The target is a bacterial MmcQ-like protein.

Target sequence: MDMKYAREYLLAKPEAKEDFPFGPDVIVFKVKSKMFALLSSPGGKNTDKRPQMNLKCDPLEATQLRDVFDDVVAGYHMNKKHWNTLYLSDSQYGCDIPQGEVERQIDNSYGLVLRGMTKAERRSLEIVYSSEQLYCGDAKK

Starting nanobody, numbered sequentially like the target: DVQLVESGGGLVQPGGSLRLSCAASESLSKYDLLAWYRQGPGEQRELVAVIHEEMGPNYADSVKGRFTISRDNAKNMVYLLMSNLRPEDTAVYYCNRETNAPWGQGTQVTVSS

This is the structural model for those sequences.
Amino acid sequence: MDMKYAREYLLAKPEAKEDFPFGPDVIVFKVKSKMFALLSSPGGKNTDKRPQMNLKCDPLEATQLRDVFDDVVAGYHMNKKHWNTLYLSDSQYGCDIPQGEVERQIDNSYGLVLRGMTKAERRSLEIVYSSEQLYCGDAKK
Amino acid sequence: DVQLVESGGGLVQPGGSLRLSCAASESLSKYDLLAWYRQGPGEQRELVAVIHEEMGPNYADSVKGRFTISRDNAKNMVYLLMSNLRPEDTAVYYCNRETNAPWGQGTQVTVSS
Repeated sequence: MDMKYAREYLLAKPEAKEDFPFGPDVIVFKVKSKMFALLSSPGGKNTDKRPQMNLKCDPLEATQLRDVFDDVVAGYHMNKKHWNTLYLSDSQYGCDIPQGEVERQIDNSYGLVLRGMTKAERRSLEIVYSSEQLYCGDAKK
Repeated sequence: DVQLVESGGGLVQPGGSLRLSCAASESLSKYDLLAWYRQGPGEQRELVAVIHEEMGPNYADSVKGRFTISRDNAKNMVYLLMSNLRPEDTAVYYCNRETNAPWGQGTQVTVSS
């Protein structure tokens, strides 16, 4: 999956919004003011040669995914128990993560962020959107 | 809408320290990502530090190792502890939760011998 497709998929999540607190090379994706994904272009602050995506993940699953995929690594900062980094494809580098698996990890990150909200905030989404739209089968309510 | 008010700026000598405060009008627990920016004379506003509740802090290269961002949700406060200040750190400092949200008045930091 490349960065353009990943951005389109992320924006398709219910009430997803972009923000640029780090400047134009880093895109923060939020739902109800909570970050559920981050996309980083190569260059600028991203010193790796490949595009990156940061996603929230349950700690046990996060460890399992890092064991299975070379392109899934621990999140960049101190709270790496709950966040993974996925390397994405570009013109120079492929990605060993199947597109459907990247989509599943995005859906799961979104669902985990919803479950971490206050009951009132989560309910404001749940009265508008179906459980399938919000949790996509892979995330638990 | 949360209103954010910056304070704690002042005049300091090079090598000195200051702690900036950002007081919120409402609970900050709604926002998992909070940041400090600065704007120097004749310059564009730039990111200084950002803190995510789970991923922790991230810093501009120019301040890494000298500045510390923190938050206290119980007090609805965001802090920027600045140490080993340099003349290049002279700016108006702002806190914000989103880059397209309204900006406060900021707090002036002046580092001069």

All structures here are computed, and every gain, loss or tie in binding is an estimate rather than a measurement.

The first mutant was D32Y+E54T+N58Q. The nanobody's D32 lay against target K34 and hydrogen-bonded to the M35 backbone, its E54 formed a salt bridge with K56 and a hydrogen bond with W83, and its N58 touched F22. The trio was predicted to diminish binding sharply. No reliable pose emerged, and no single replacement could be blamed.

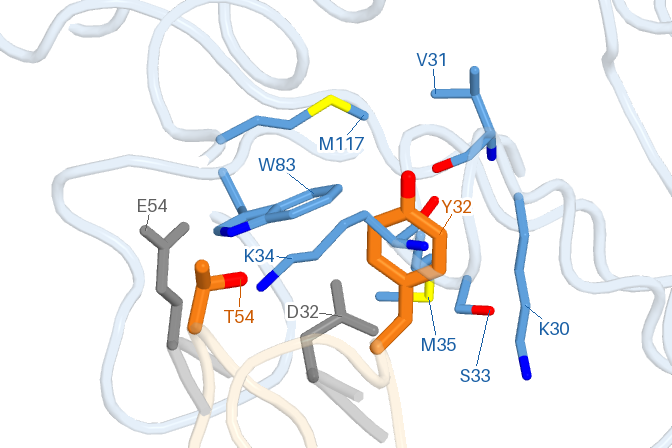
D32Y+E54T overlaid on the earlier pose near target K34, M35 and W83, with old side chains gray, new ones orange and target residues blue. These views use one predicted model apiece and draw its polar contacts as dashes; the text counts only contacts that most of the models share.

E54S changed only the CDR2 glutamate that reached target K56 and W83. Predicted binding fell steeply, again without a trustworthy pose. Serine is short and uncharged, so it probably could not maintain those links.

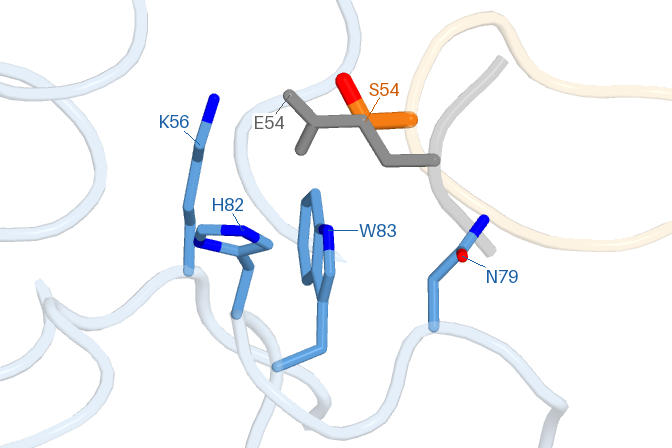
E54S overlaid on the earlier pose, beside target K56 and W83.

V50K replaced a CDR2 valine that rested on target F22. This was predicted to diminish binding greatly. The complex could not be modelled with confidence, but a charged lysine plausibly suited that hydrophobic contact poorly.

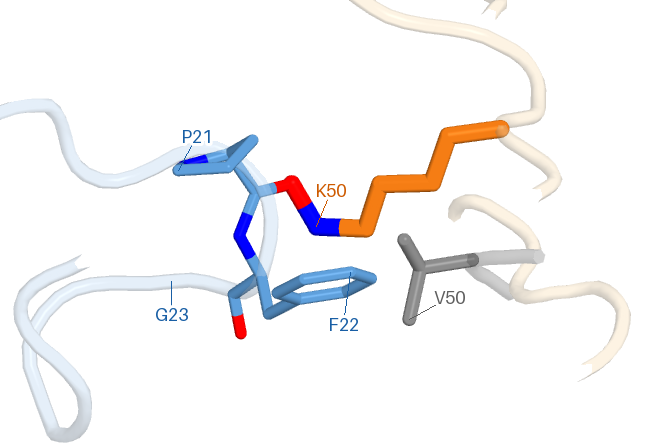
V50K near target P21, F22 and G23.

In CDR3, E98D shortened a glutamate that only grazed target D19, K30 and S33. The mutant was predicted to boost binding and became the running best. D98 formed a salt bridge with target K30, which may have outweighed its closeness to the like-charged D19. The nanobody's N100 also gained a hydrogen bond to the E18 backbone.

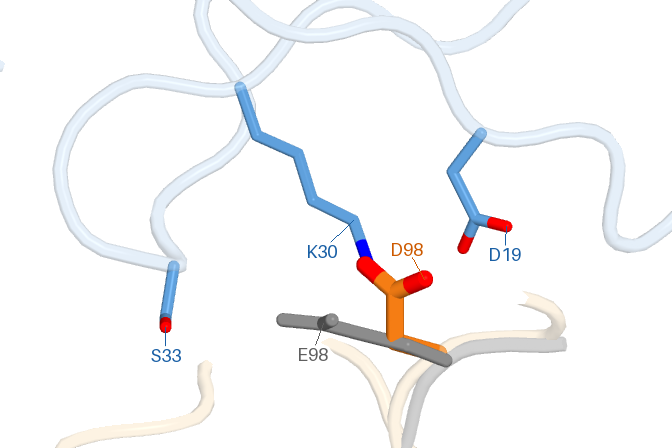
E98D among target D19, K30 and S33.

Next came D32Y+L33W+E54I. The nanobody's D32 contacted target K34 and M35, its L33 brushed M35, and its E54 held K56, N79 and W83. A large drop in binding was predicted. The nanobody adopted a different pose, with Y32 against a patch including target S41, P42 and D90, W33 against P24 and G43, and I54 hardly engaged. Added bulk and lost charges may together have disfavored the original fit.

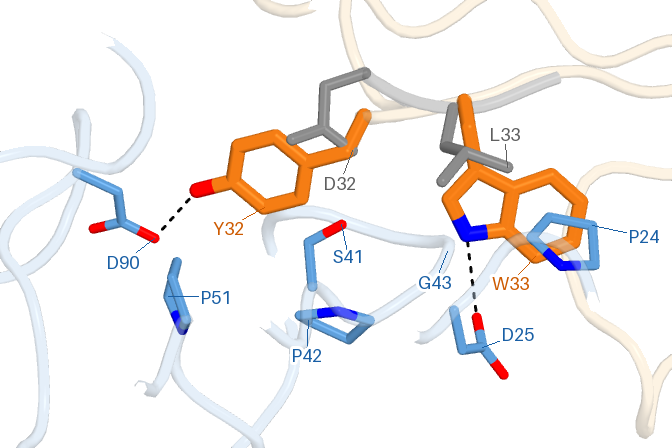
D32Y+L33W near target P24, P42 and G43, with the old binder overlaid on the new pose.

N58Y put an aromatic ring in CDR2, where the asparagine now only skimmed target H77. It was predicted to boost binding and joined E98D in the running best. Y58 settled against target F22, likely offering that ring a broader surface, while the nanobody's E54 made further contact with N79 and W83.

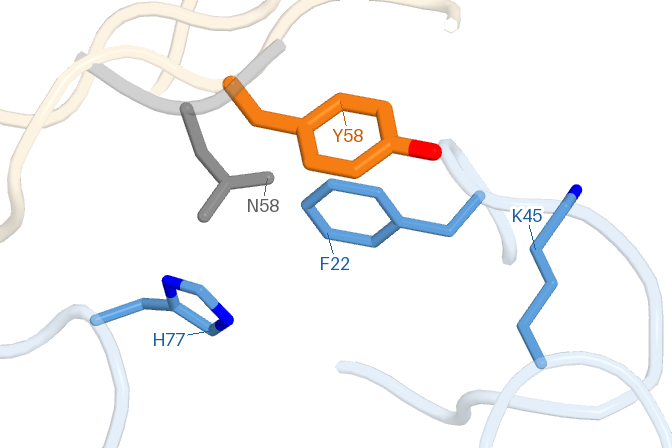
N58Y with target F22, K45 and H77.

K30R altered the nanobody's own K30, in CDR1, which lightly touched target K32, S33, K34 and E121. Predicted binding was essentially unchanged, and the lysine stayed. Arginine made a salt bridge with target E121, but this apparently added little.

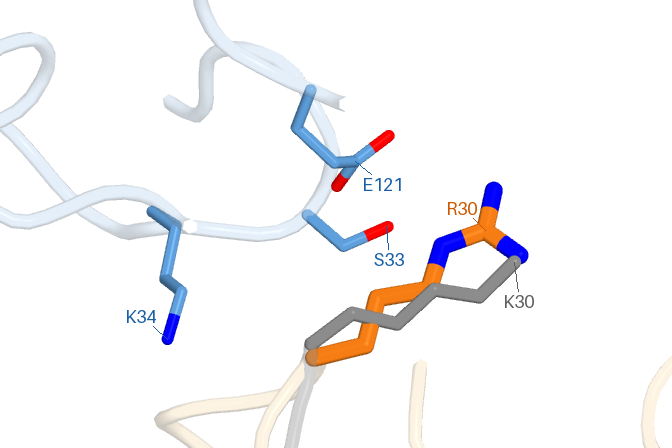
K30R near target S33, K34 and E121.

Y31F removed the hydroxyl from a CDR1 tyrosine lying against target S33. The prediction was neutral, so tyrosine was retained. Phenylalanine made the same contact, suggesting that the hydroxyl mattered little in this design.

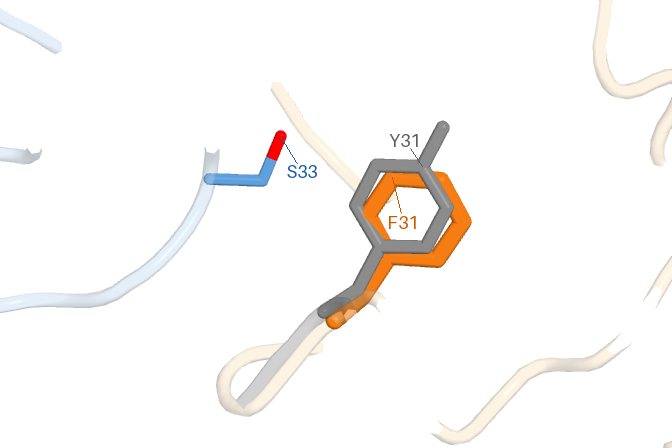
Y31F beside target S33.

D32Q lengthened and neutralized the CDR1 aspartate that contacted target K34 and the M35 backbone. This replacement was predicted to diminish binding. Glutamine kept both contacts, although the nanobody's S29 lost its backbone hydrogen bond to K34. A negative charge was probably preferable beside that lysine.

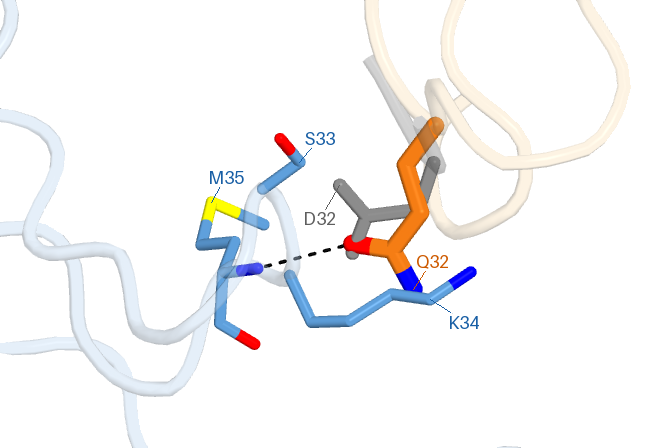
D32Q with target S33, K34 and M35.

K30R+Y58N+D98E paired the arginine with two returns to starting residues. The nanobody's K30 had been marginal, its Y58 leaned on target F22, and its D98 paired with target K30. Together they were predicted to diminish binding. R30 found no lasting partner, N58 still touched F22, and E98 traded the salt bridge for a hydrogen bond to S33. Since K30R alone had been neutral, the reversions were the likelier cause.

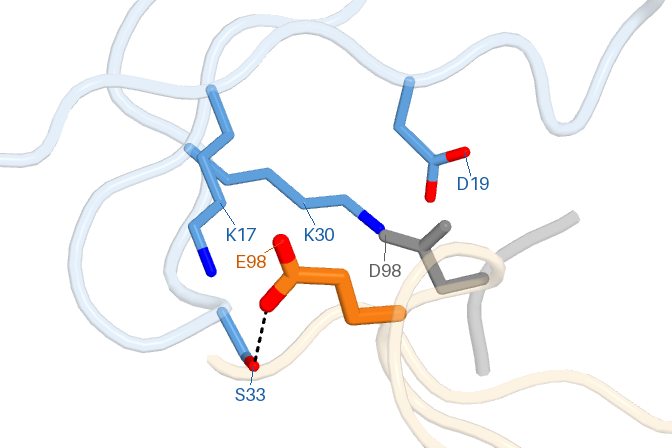
D98E among target D19, K30 and S33.

E53D shortened a CDR2 glutamate with no consistent target contact. It was predicted to leave binding about the same and was not kept. Aspartate found no partner either, which fit the lack of effect.

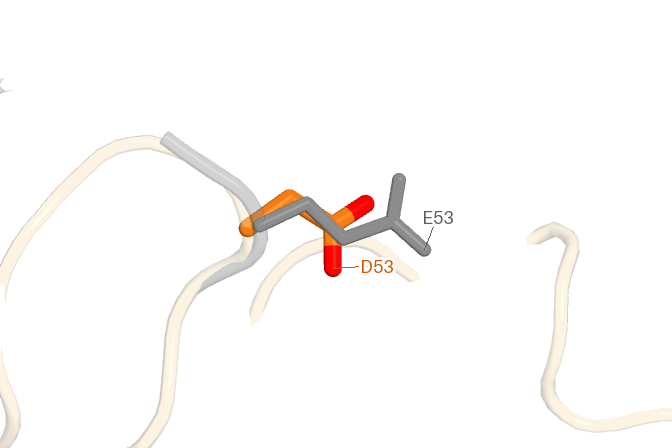
E53D, with no target residue close enough to draw.

In L28I+S29G+G56T, the replaced leucine had no stable contact, the serine's backbone hydrogen-bonded to target K34, and the glycine shared a backbone hydrogen bond with H77. The combination was predicted to boost binding, and all three replacements entered the running best. T56 kept its backbone bond and also nestled against H77, while I28 stayed out of contact and G29 only grazed K34. The nanobody's Y31 moved from target S33 to K34, K56 and the M35 backbone, as its D32 lost the bond to M35. Either the threonine contact or the rearranged CDR1 could have helped, but neither was tested alone.

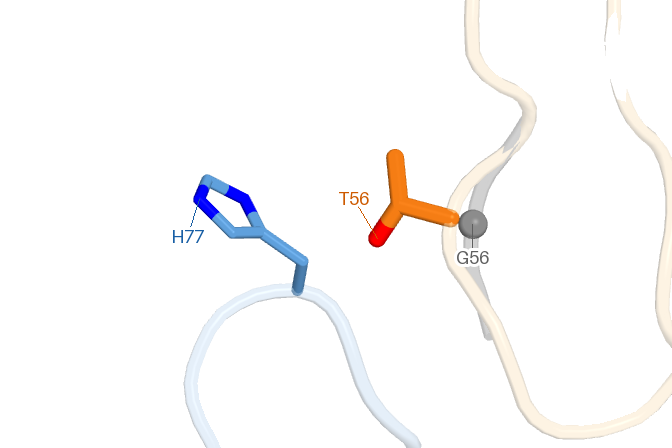
G56T beside target H77.

Y58L replaced the tyrosine that by now touched target F22 and K45 and hydrogen-bonded to the latter. Leucine was predicted to diminish binding. It still met F22 but lost K45, suggesting that hydrophobicity alone could not substitute for tyrosine's reach and hydroxyl.

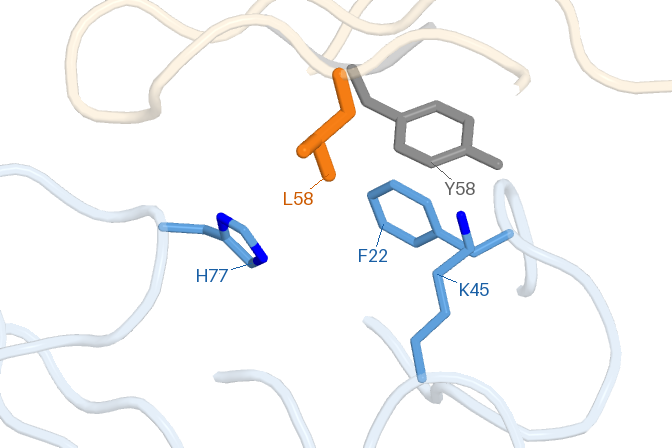
Y58L with target F22, K45 and H77.

D32F put a ring in place of the aspartate, which now hydrogen-bonded to target S33 and formed a salt bridge with K34. The predicted loss of binding was large. F32 lay against both residues but could make neither polar bond. As with glutamine, the missing charge probably hurt, perhaps compounded here by bulk.

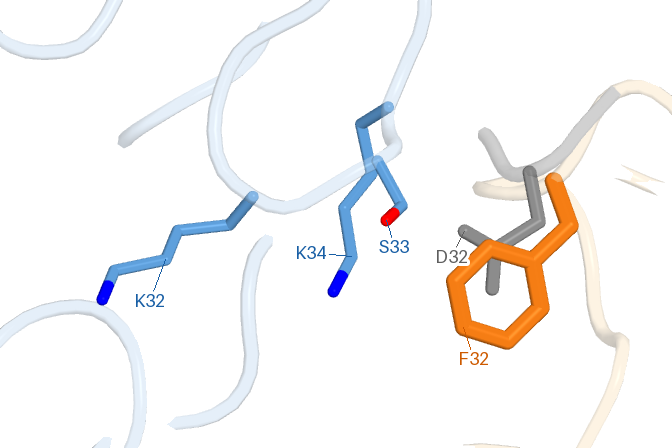
D32F near target K32, S33 and K34.

E54G stripped away the side chain that engaged target K56, N79 and W83. It was predicted to diminish binding. G54 retained only the backbone hydrogen bond to N79. The nanobody's E53 took over the K56 salt bridge and its H52 met W83, which may have cushioned the loss compared with E54S, though that was tested in an earlier design.

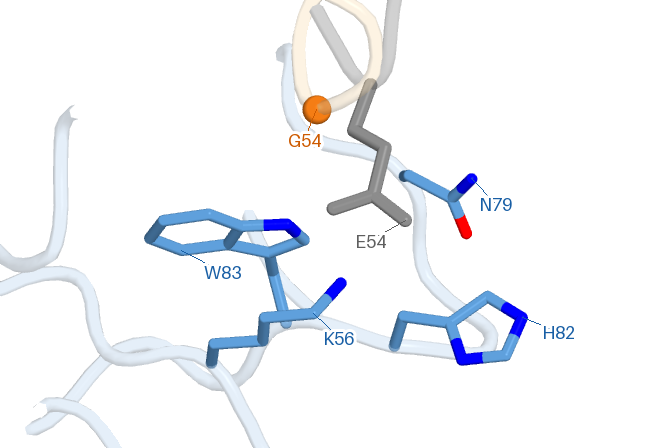
E54G with target K56, N79 and W83.

M55F stiffened and enlarged a CDR2 methionine that touched target F22 and M78. Binding was predicted to weaken. The ring reached target M35, L38, M78 and W83 but left F22, and the neighboring E54 fitted less closely against N79. Flexible methionine may have suited the space better, though the contacts did not clearly explain the result.

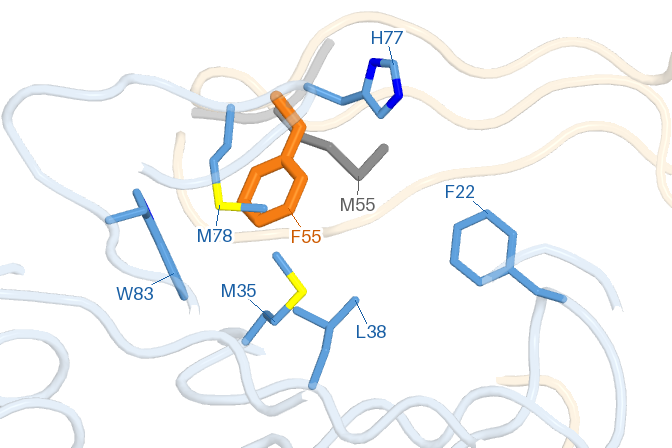
M55F among target F22, M35, L38, M78 and W83.

The best design overall was L28I+S29G+G56T+N58Y+E98D, predicted to boost binding greatly over the start, with a confidently modelled interface.

Final sequence: DVQLVESGGGLVQPGGSLRLSCAASESIGKYDLLAWYRQGPGEQRELVAVIHEEMTPYYADSVKGRFTISRDNAKNMVYLLMSNLRPEDTAVYYCNRDTNAPWGQGTQVTVSS

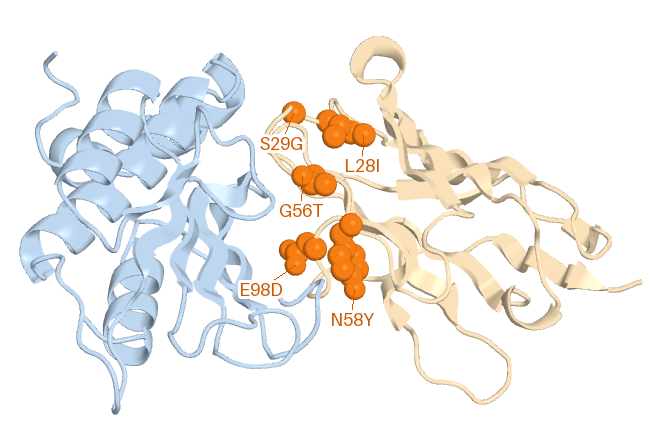
The final complex, with the target pale blue, the nanobody pale orange and side chains differing from the start shown as orange spheres.

The predictions favored acidic side chains facing this target's lysines: aspartate at nanobody position 32 for K34, and glutamate at 54 for K56 and nearby W83. Aspartate also beat glutamate at 98, although its salt bridge to target K30 did not persist in the final model. Around target F22, they favored a hydrophobic cluster of V50, M55 and Y58, with the tyrosine also bonding to K45.

The final interface further relied on the nanobody's Y31 near target K34 and M35, its T56 at H77, and its T99 and N100 at D19 and E18, though these roles were not isolated. Conservative replacements at nanobody positions 30, 31 and 53 made little difference when tried. The predictions argued against removing the charge at 32 or 54, putting lysine at 50 or phenylalanine at 55, and giving up the tyrosine at 58.